Designing a minibinder against an archaeal nucleotidyl transferase domain

A proline, exposing its rigid ring at the start of a helix, marked one end of the site on this target, an archaeal polymerase nucleotidyl transferase domain-containing protein. The binder was a 64-residue minibinder. All structures and outcomes here were computational predictions, and none was tested experimentally.

Target sequence: MDNKHQIINYLGKNLSRRYTMNELSKLLNIPYASFYRTVQKMKDVLNIQIVGKSKTLKLNIRNPIVKAYLIVSSDEEKKEFLMREPIIRKITNELETKGVVILFGSYAERKQTQKSDIDILVISKDGGKTLSFSKYELLYKKKINPIFVTKKEFKKMIKDKEENVGKQVLKNHIILNNPEGFWDCVFNAI

Starting binder: MRRRYRFTIENIDGEEVDPELLRLVREAFEAIIRYAIRQGLSTFVLVVLHKGKLFRFRFEIEEV

Structure prediction before any mutation:
């Protein structure tokens, strides 16, 4: 994933938060000189504001192309994640759905232990339990916790002022299926 | 294998495309096409809201 896509993907998980140039460079492990050059070439998709003496950044969500870059970079993140996570790769490769399927929790943060559960959110038209993960629980001896919601329920979670699972998912996720549907929901809610 | 790429614009609200919006879409073109190819799509549709108007950009991949 190139630096521009890395920056966009990271900021997409914290749409309202501003980061200083130096802070974001360190968080992404991008050398500051390269980071600075990349930011100069992508100002159109950034909201840049001086707070105190520091330049701060967030995504310019009013720019219509930002959603496209979020879709593209989320797919690139998935590809890179799945190279390192064979259990999640197996589940992902065998998905048969048009719905949005999102990994979150400790696995998405890469903080999982051998005892960690696999947390999945499924967004579908009717919110029905149309996917089963029981065969993977047996095969890998791991608990899988799917949460099924409608698009309307997910949008409501994003709009809510209080912390909830939808906001948790937005902050920390790997989109396993249908990144277009995911970002459509998010942009319609904000 | 030769591939031909095309995009078309359907202005849902019936207005001409803002040149700035067109520039932004052209800048993103390669990233969008690479994504569509990775997904095995022959068509990718992006609907965007720009200055209160809806625009549909259709990206098409044709094997020649």
């Amino acid at each position: 994933m190139d630096n521009k896509h890395q920056i966009i993907n990271y900021l997409g998980k914290n749409l309202s938060r501003r980061y200083t140039m130096n802070e974001l460079s360190k968080l992404l492990n991008i050398p500051y000189a390269s980071f600075y050059r990349t930011v100069q070439k992508m100002k159109d998709v950034l909201n840049i504001q001086i707070v105190g003496k520091s330049k701060t950044l967030k995504l310019n969500i009013r720019n219509p192309i930002v959603k496209a870059y979020l879709i593209v970079s989320s797919d690139e993140e998935k590809k890179e994640f799945l190279m390192r996570e064979p259990i999640i790769r197996k589940i992902t490769n065998e998905l048969e759905t048009k719905g949005v399927v999102i990994l979150f929790g400790s696995y998405a943060e890469r903080k999982q232990t051998q005892k960690s559960d696999i947390d999945i959110l499924v967004i579908s038209k009717d919110g029905g339990k149309t996917l089963s993960f029981s065969k993977y629980e047996l095969l890998y001896k791991k608990k899988i916790n799917p949460i099924f919601v409608t698009k309307k329920e997910f949008k409501k979670m994003i709009k809510d002022k209080e912390e909830n699972v939808g906001k948790q998912v937005l902050k920390n996720h790997i989109i396993l299926n249908n990144p277009e549907g995911f970002w459509d929901c998010v942009f319609n809610a904000i | 294998m030769r591939r031909r790429y095309r995009f078309t614009i359907e202005n849902i609200d019936g207005e001409e495309v803002d040149p700035e919006l067109l520039r932004l879409v052209r800048e993103a073109f390669e990233a969008i096409i690479r994504y569509a190819i990775r997904q095995g799509l022959s068509t990718f549709v992006l609907v965007v809201l720009h200055k209160g108007k809806l625009f549909r950009f259709r990206f098409e991949i044709e094997e020649v």

That proline was the target's Pro64. Its helix continued through Ile65, Lys67, Ala68, Ile71 and Val72 to Asp75, with Glu180 and Asp184 on a neighboring helix. The binder presented its first helix and second strand to this surface. Each step edited the best design so far, called the parent sequence.

The first step combined E27D, L41F and T43A. The binder's helical Glu27 lay near the like charge of the target's Asp44, while loop residue Leu41 and strand residue Thr43 had no steady contacts. The predicted effect on binding was detrimental. No reliable pose emerged, leaving the cause unclear, and the edits were dropped.

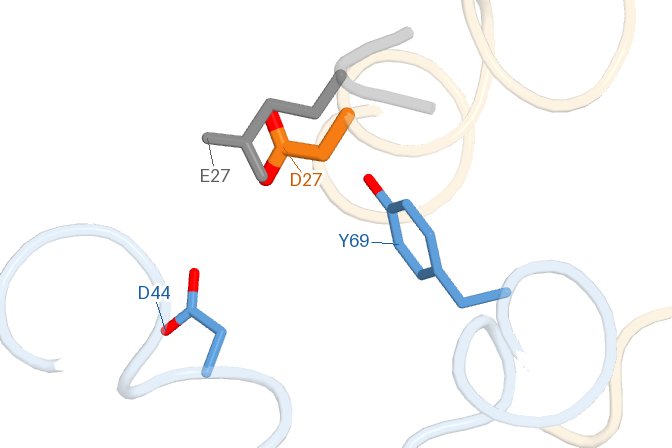
E27D overlaid on the parent's pose near Asp44 and Tyr69, with the old side chain gray, the new one orange and target residues blue. Only one of the repeated predictions is pictured each time, with dashes for its possible hydrogen bonds; a bond that most other predictions lack is treated as absent in the text.

Next came V25I in the helix and L46M in the strand, where the old residues rested on the target's Ile65 and Ala68 respectively. The model expected binding to fall sharply. It could not place the variant with confidence, and the parent sequence stayed. Both edits preserved hydrophobicity, so shape may have been the difficulty.

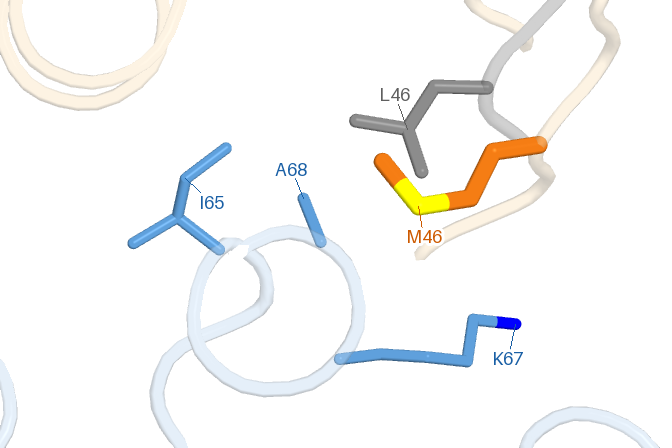
L46M beside the target's Ile65, Lys67 and Ala68.

R3Y, A31V and L49N followed. The binder's Arg3, in the first strand, had no stable contact, helical Ala31 grazed the target's His5 and Val72, and Leu49 in the second strand brushed Pro64. Relative to the parent sequence, predicted binding improved, and all three were carried forward. Val31 packed against the target's Ala68 and Tyr69, while Tyr3 and Asn49 made no lasting contact. The pose shifted: the binder's Leu24 moved from Asp44 and Ile65 to Pro64, Leu46 met Lys67, and Arg23 lost its salt bridge to Asp44. Valine probably filled space that alanine had left empty, though it was not tested alone.

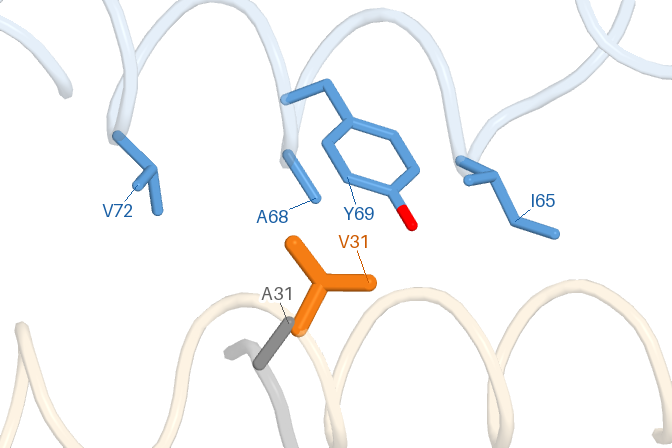
A31V among the target's Ile65, Ala68, Tyr69 and Val72, with the old binder overlaid on the new pose.

L24Y and L46S then replaced the leucines lying against the target's Pro64 and Lys67. The computed effect on binding was strongly negative, and the pair was discarded. Without a dependable pose, crowding by tyrosine and lost packing from serine both remained possible explanations.

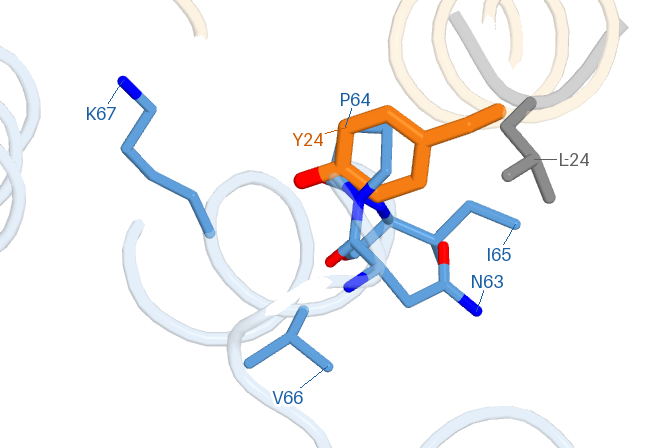
L24Y overlaid on the parent's pose, by the target's Asn63 through Lys67.

I32R changed a helix residue that sat against the target's Ala68 and Ile71. This binder was predicted to bind far less avidly than the parent sequence and was not kept. It found no convincing pose, probably because a long, charged side chain was poorly suited to that nonpolar patch.

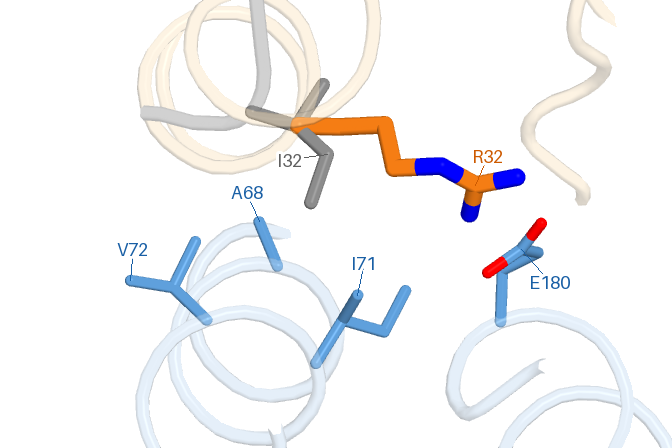
I32R overlaid on the parent's pose, facing the target's Ala68, Ile71, Val72 and Glu180.

The next step paired L24Q with I32L, at the helix positions touching the target's Pro64 and its Ala68 and Ile71, respectively. The modelled effect on binding was favorable, and both edits entered the parent sequence. Gln24 reached Asn63 as well as Pro64, and Leu32 retained isoleucine's partners. Glutamine may have suited the exposed edge of the site, or leucine may have fitted the helix better while keeping the patch covered.

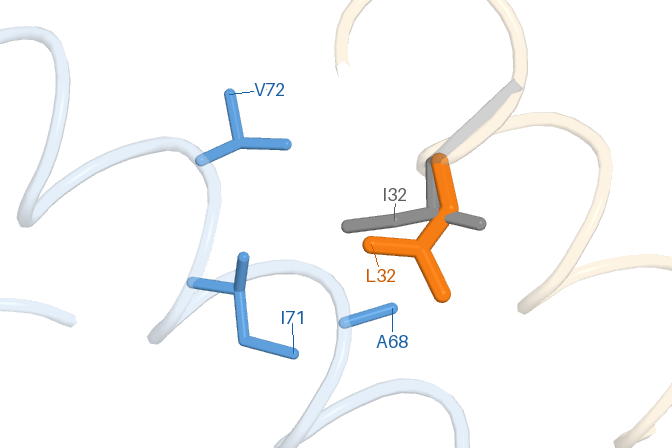
I32L against the target's Ala68, Ile71 and Val72.

I12P, V31K and V48I came together. The binder's Ile12 lay in a loop without steady contacts, Val31 by now covered the target's Ile65, Ala68 and Tyr69, and the strand's Val48 leaned on Pro64. The model expected binding to drop steeply, and the edits were set aside. The pose was unresolved. Lysine in a hydrophobic contact was a plausible cause, although proline could also have disturbed the binder's fold.

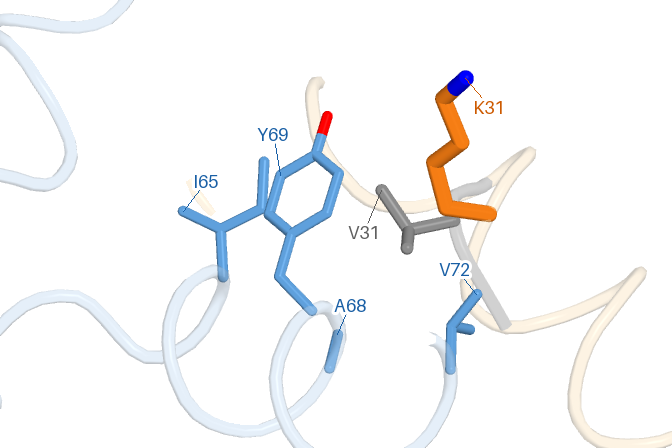
V31K overlaid on the parent's pose, near the target's Ile65, Ala68, Tyr69 and Val72.

V25Y, A28Y and V31A altered successive helix turns. Val25 had touched the target's Pro64, Ala28 its Ile65, and Val31 the surface from Ile65 to Tyr69. Predicted binding deteriorated greatly against the parent sequence, which was retained. No trustworthy pose was found. The tyrosines may have been too bulky for closely apposed helices, while alanine presumably gave up valine's packing.

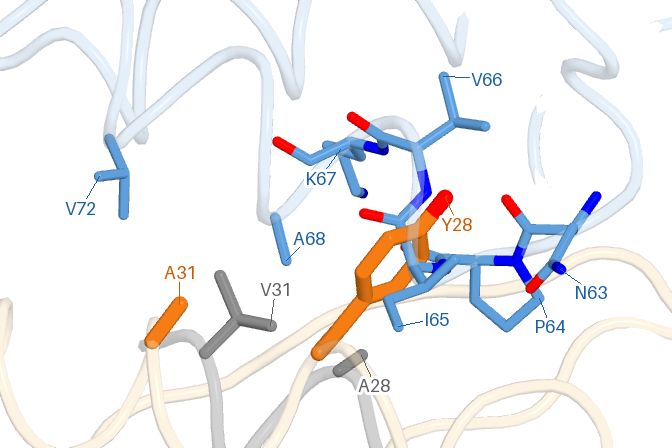
A28Y and V31A overlaid on the parent's pose, along the target's Asn63 through Ala68 and Val72.

L41F was then made alone, at a loop position where leucine only skimmed the target's Glu180. Its predicted effect on binding was strongly positive, and it was carried forward. Phe41 packed against Glu180, the broad ring probably covering the glutamate's nonpolar stem better than leucine had. The same edit had been in the first step, where its companions or the different parent may have masked its value.

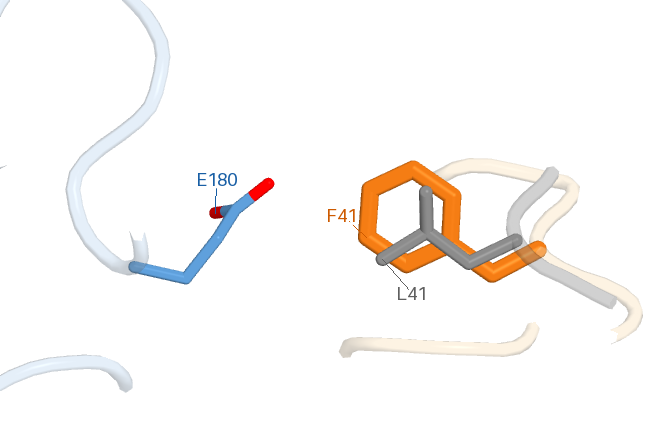
L41F next to the target's Glu180.

V31K and L32T changed the adjacent helix residues that together covered the target's Ile65, Ala68, Tyr69 and Ile71. The variant was expected to bind much less avidly than the parent sequence and was dropped. It took a different pose, with Lys31 glancing off the target's Asn145, Pro146 and Ile147, and Thr32 resting on Ile147. Making both positions more polar apparently removed the grip on the original site.

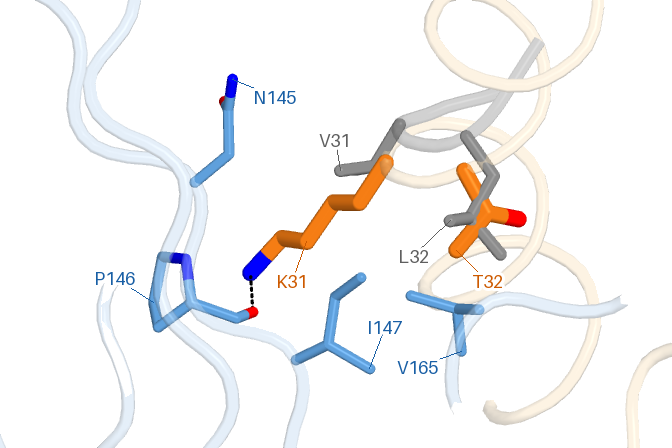
V31K and L32T near the target's Asn145, Pro146, Ile147 and Val165, with the old binder overlaid on the new pose.

E27A and V48I followed, replacing the glutamate near the target's Asp44 and the valine on Pro64. The computed effect on binding was detrimental, so neither was kept. Ala27 lightly touched Ile65, and Ile48 still lay on Pro64. The contacts did not explain the loss, since removing a like-charge pairing might have been expected to help.

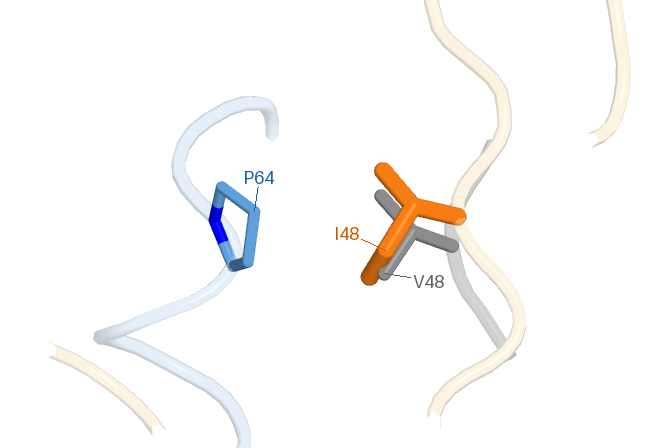
V48I against the target's Pro64.

Q24L, V31I and F41K edited residues that met the target at Pro64, at Ile65, Ala68 and Tyr69, and at Glu180, respectively. The model expected binding to fall, and the parent sequence stood. Leu24 stayed on Pro64, Ile31 lost Ile65 while the binder's Glu27 picked it up, and Lys41 formed a salt bridge with Glu180. An exposed ion pair may have been a poor exchange for aromatic packing, but the other edits could have shared the blame.

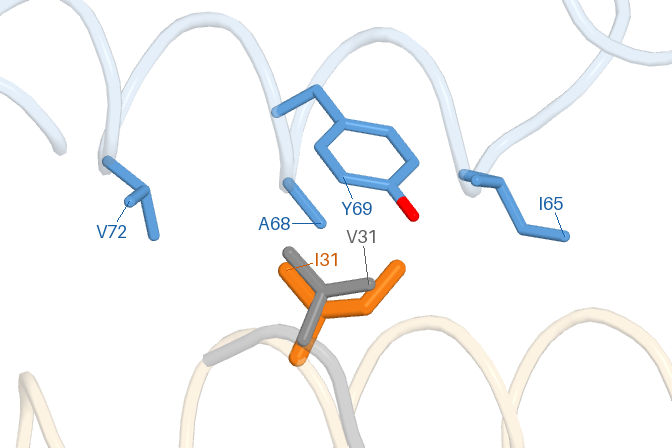
V31I among the target's Ile65, Ala68, Tyr69 and Val72.

In the next step, L22Q changed a helix residue with no regular target contact, and V47N a strand residue whose backbone hydrogen-bonded to the target's Lys67. Predicted binding improved over the parent sequence, and both were adopted. Asn47 kept the backbone bond and added a hydrogen bond to Asp184, which valine's side chain could not supply. Gln22 stayed clear of the target, and the binder's Glu27 no longer lay near Asp44. The new bond was the likeliest contributor, though the edits were not separated.

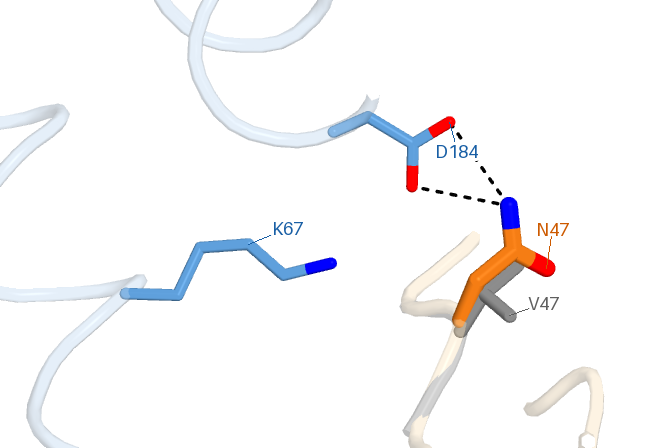
V47N with the target's Lys67 and Asp184.

Q39K in the helix and H50Y in the strand replaced residues that by then had no steady target contacts. The modelled effect on binding was about neutral, and the parent sequence was unchanged. Lys39 made a salt bridge to the target's Asp75 but also approached Lys78, so attraction and repulsion may have cancelled. Tyr50 found no partner, and the binder's Asn47 gained packing against Asp184.

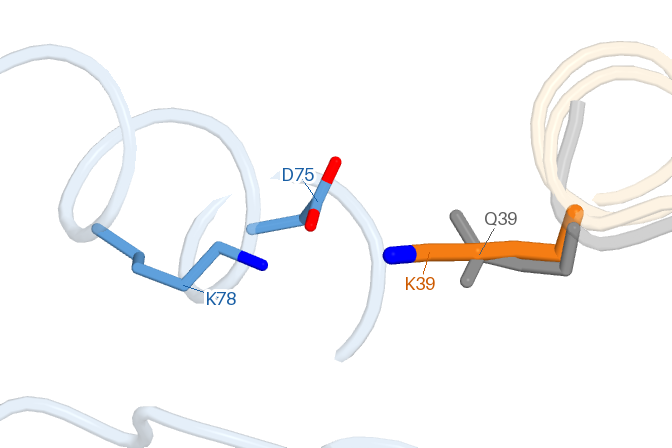
Q39K near the target's Asp75 and Lys78.

E27D was then combined with Q39K. Glu27 had just brushed the target's Ile65, and Gln39 had no consistent partner. This binder was predicted to bind about as avidly as the parent sequence and did not replace it. Asp27 kept the faint contact, and Asn47 again packed on Asp184. Lys39 neared Lys78 without the salt bridge, suggesting that it offered no dependable attraction.

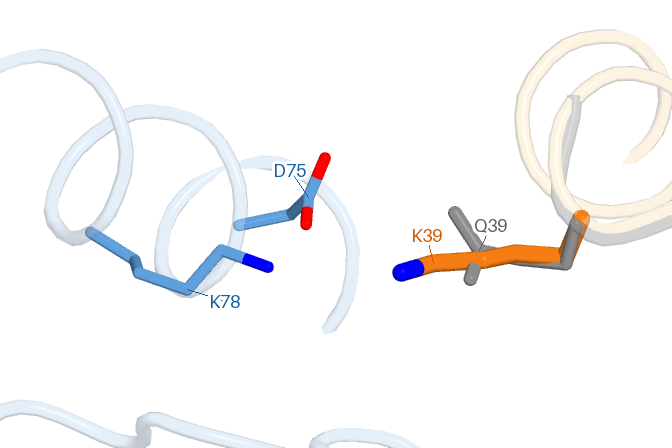
Q39K, from the variant with E27D, near the target's Asp75 and Lys78.

The best design carried R3Y, L22Q, L24Q, A31V, I32L, L41F, V47N and L49N. It had a confidently modelled interface and was predicted to bind far better than the starting binder.

Final binder: MRYRYRFTIENIDGEEVDPELQRQVREAFEVLIRYAIRQGFSTFVLNVNHKGKLFRFRFEIEEV

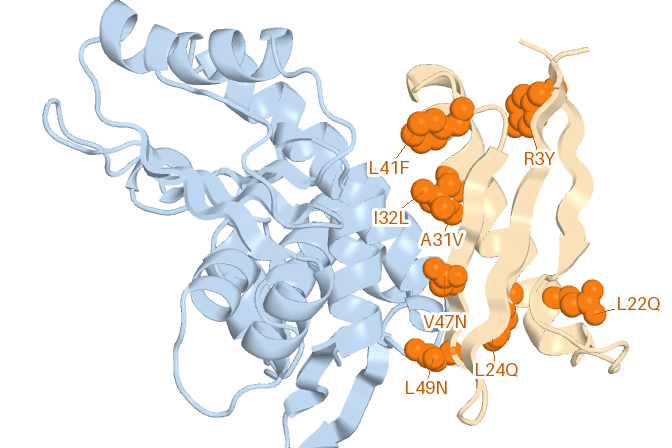
The final complex, with the target pale blue, the binder pale orange and side chains that differ from the start as orange spheres.

Overall, the predictions favored compact nonpolar side chains along the target's helix: the binder's Val25 and Val48 on Pro64, Ala28 on Pro64 and Ile65, Val31 across Ile65, Ala68 and Tyr69, and Leu32 on Ala68 and Ile71. Polar Gln24 was accommodated at the edge. Around the target's Glu180 they favored aromatic rings, with Phe41 the best-supported gain alongside the unedited Tyr35 and Phe44. Tyr35 also hydrogen-bonded to Glu180, the binder's Arg38 paired with Asp75, and Asn47 bonded to Lys67 and Asp184.

The clearest thing to avoid was arginine at binder position 32. Variants with lysine at 31, threonine at 32, tyrosines at 24, 25 or 28, or replacements for Leu46 or Val48 also fared worse in the predictions, although always with other edits present. Variants that added salt bridges through lysine at 39 or 41 showed no predicted gain.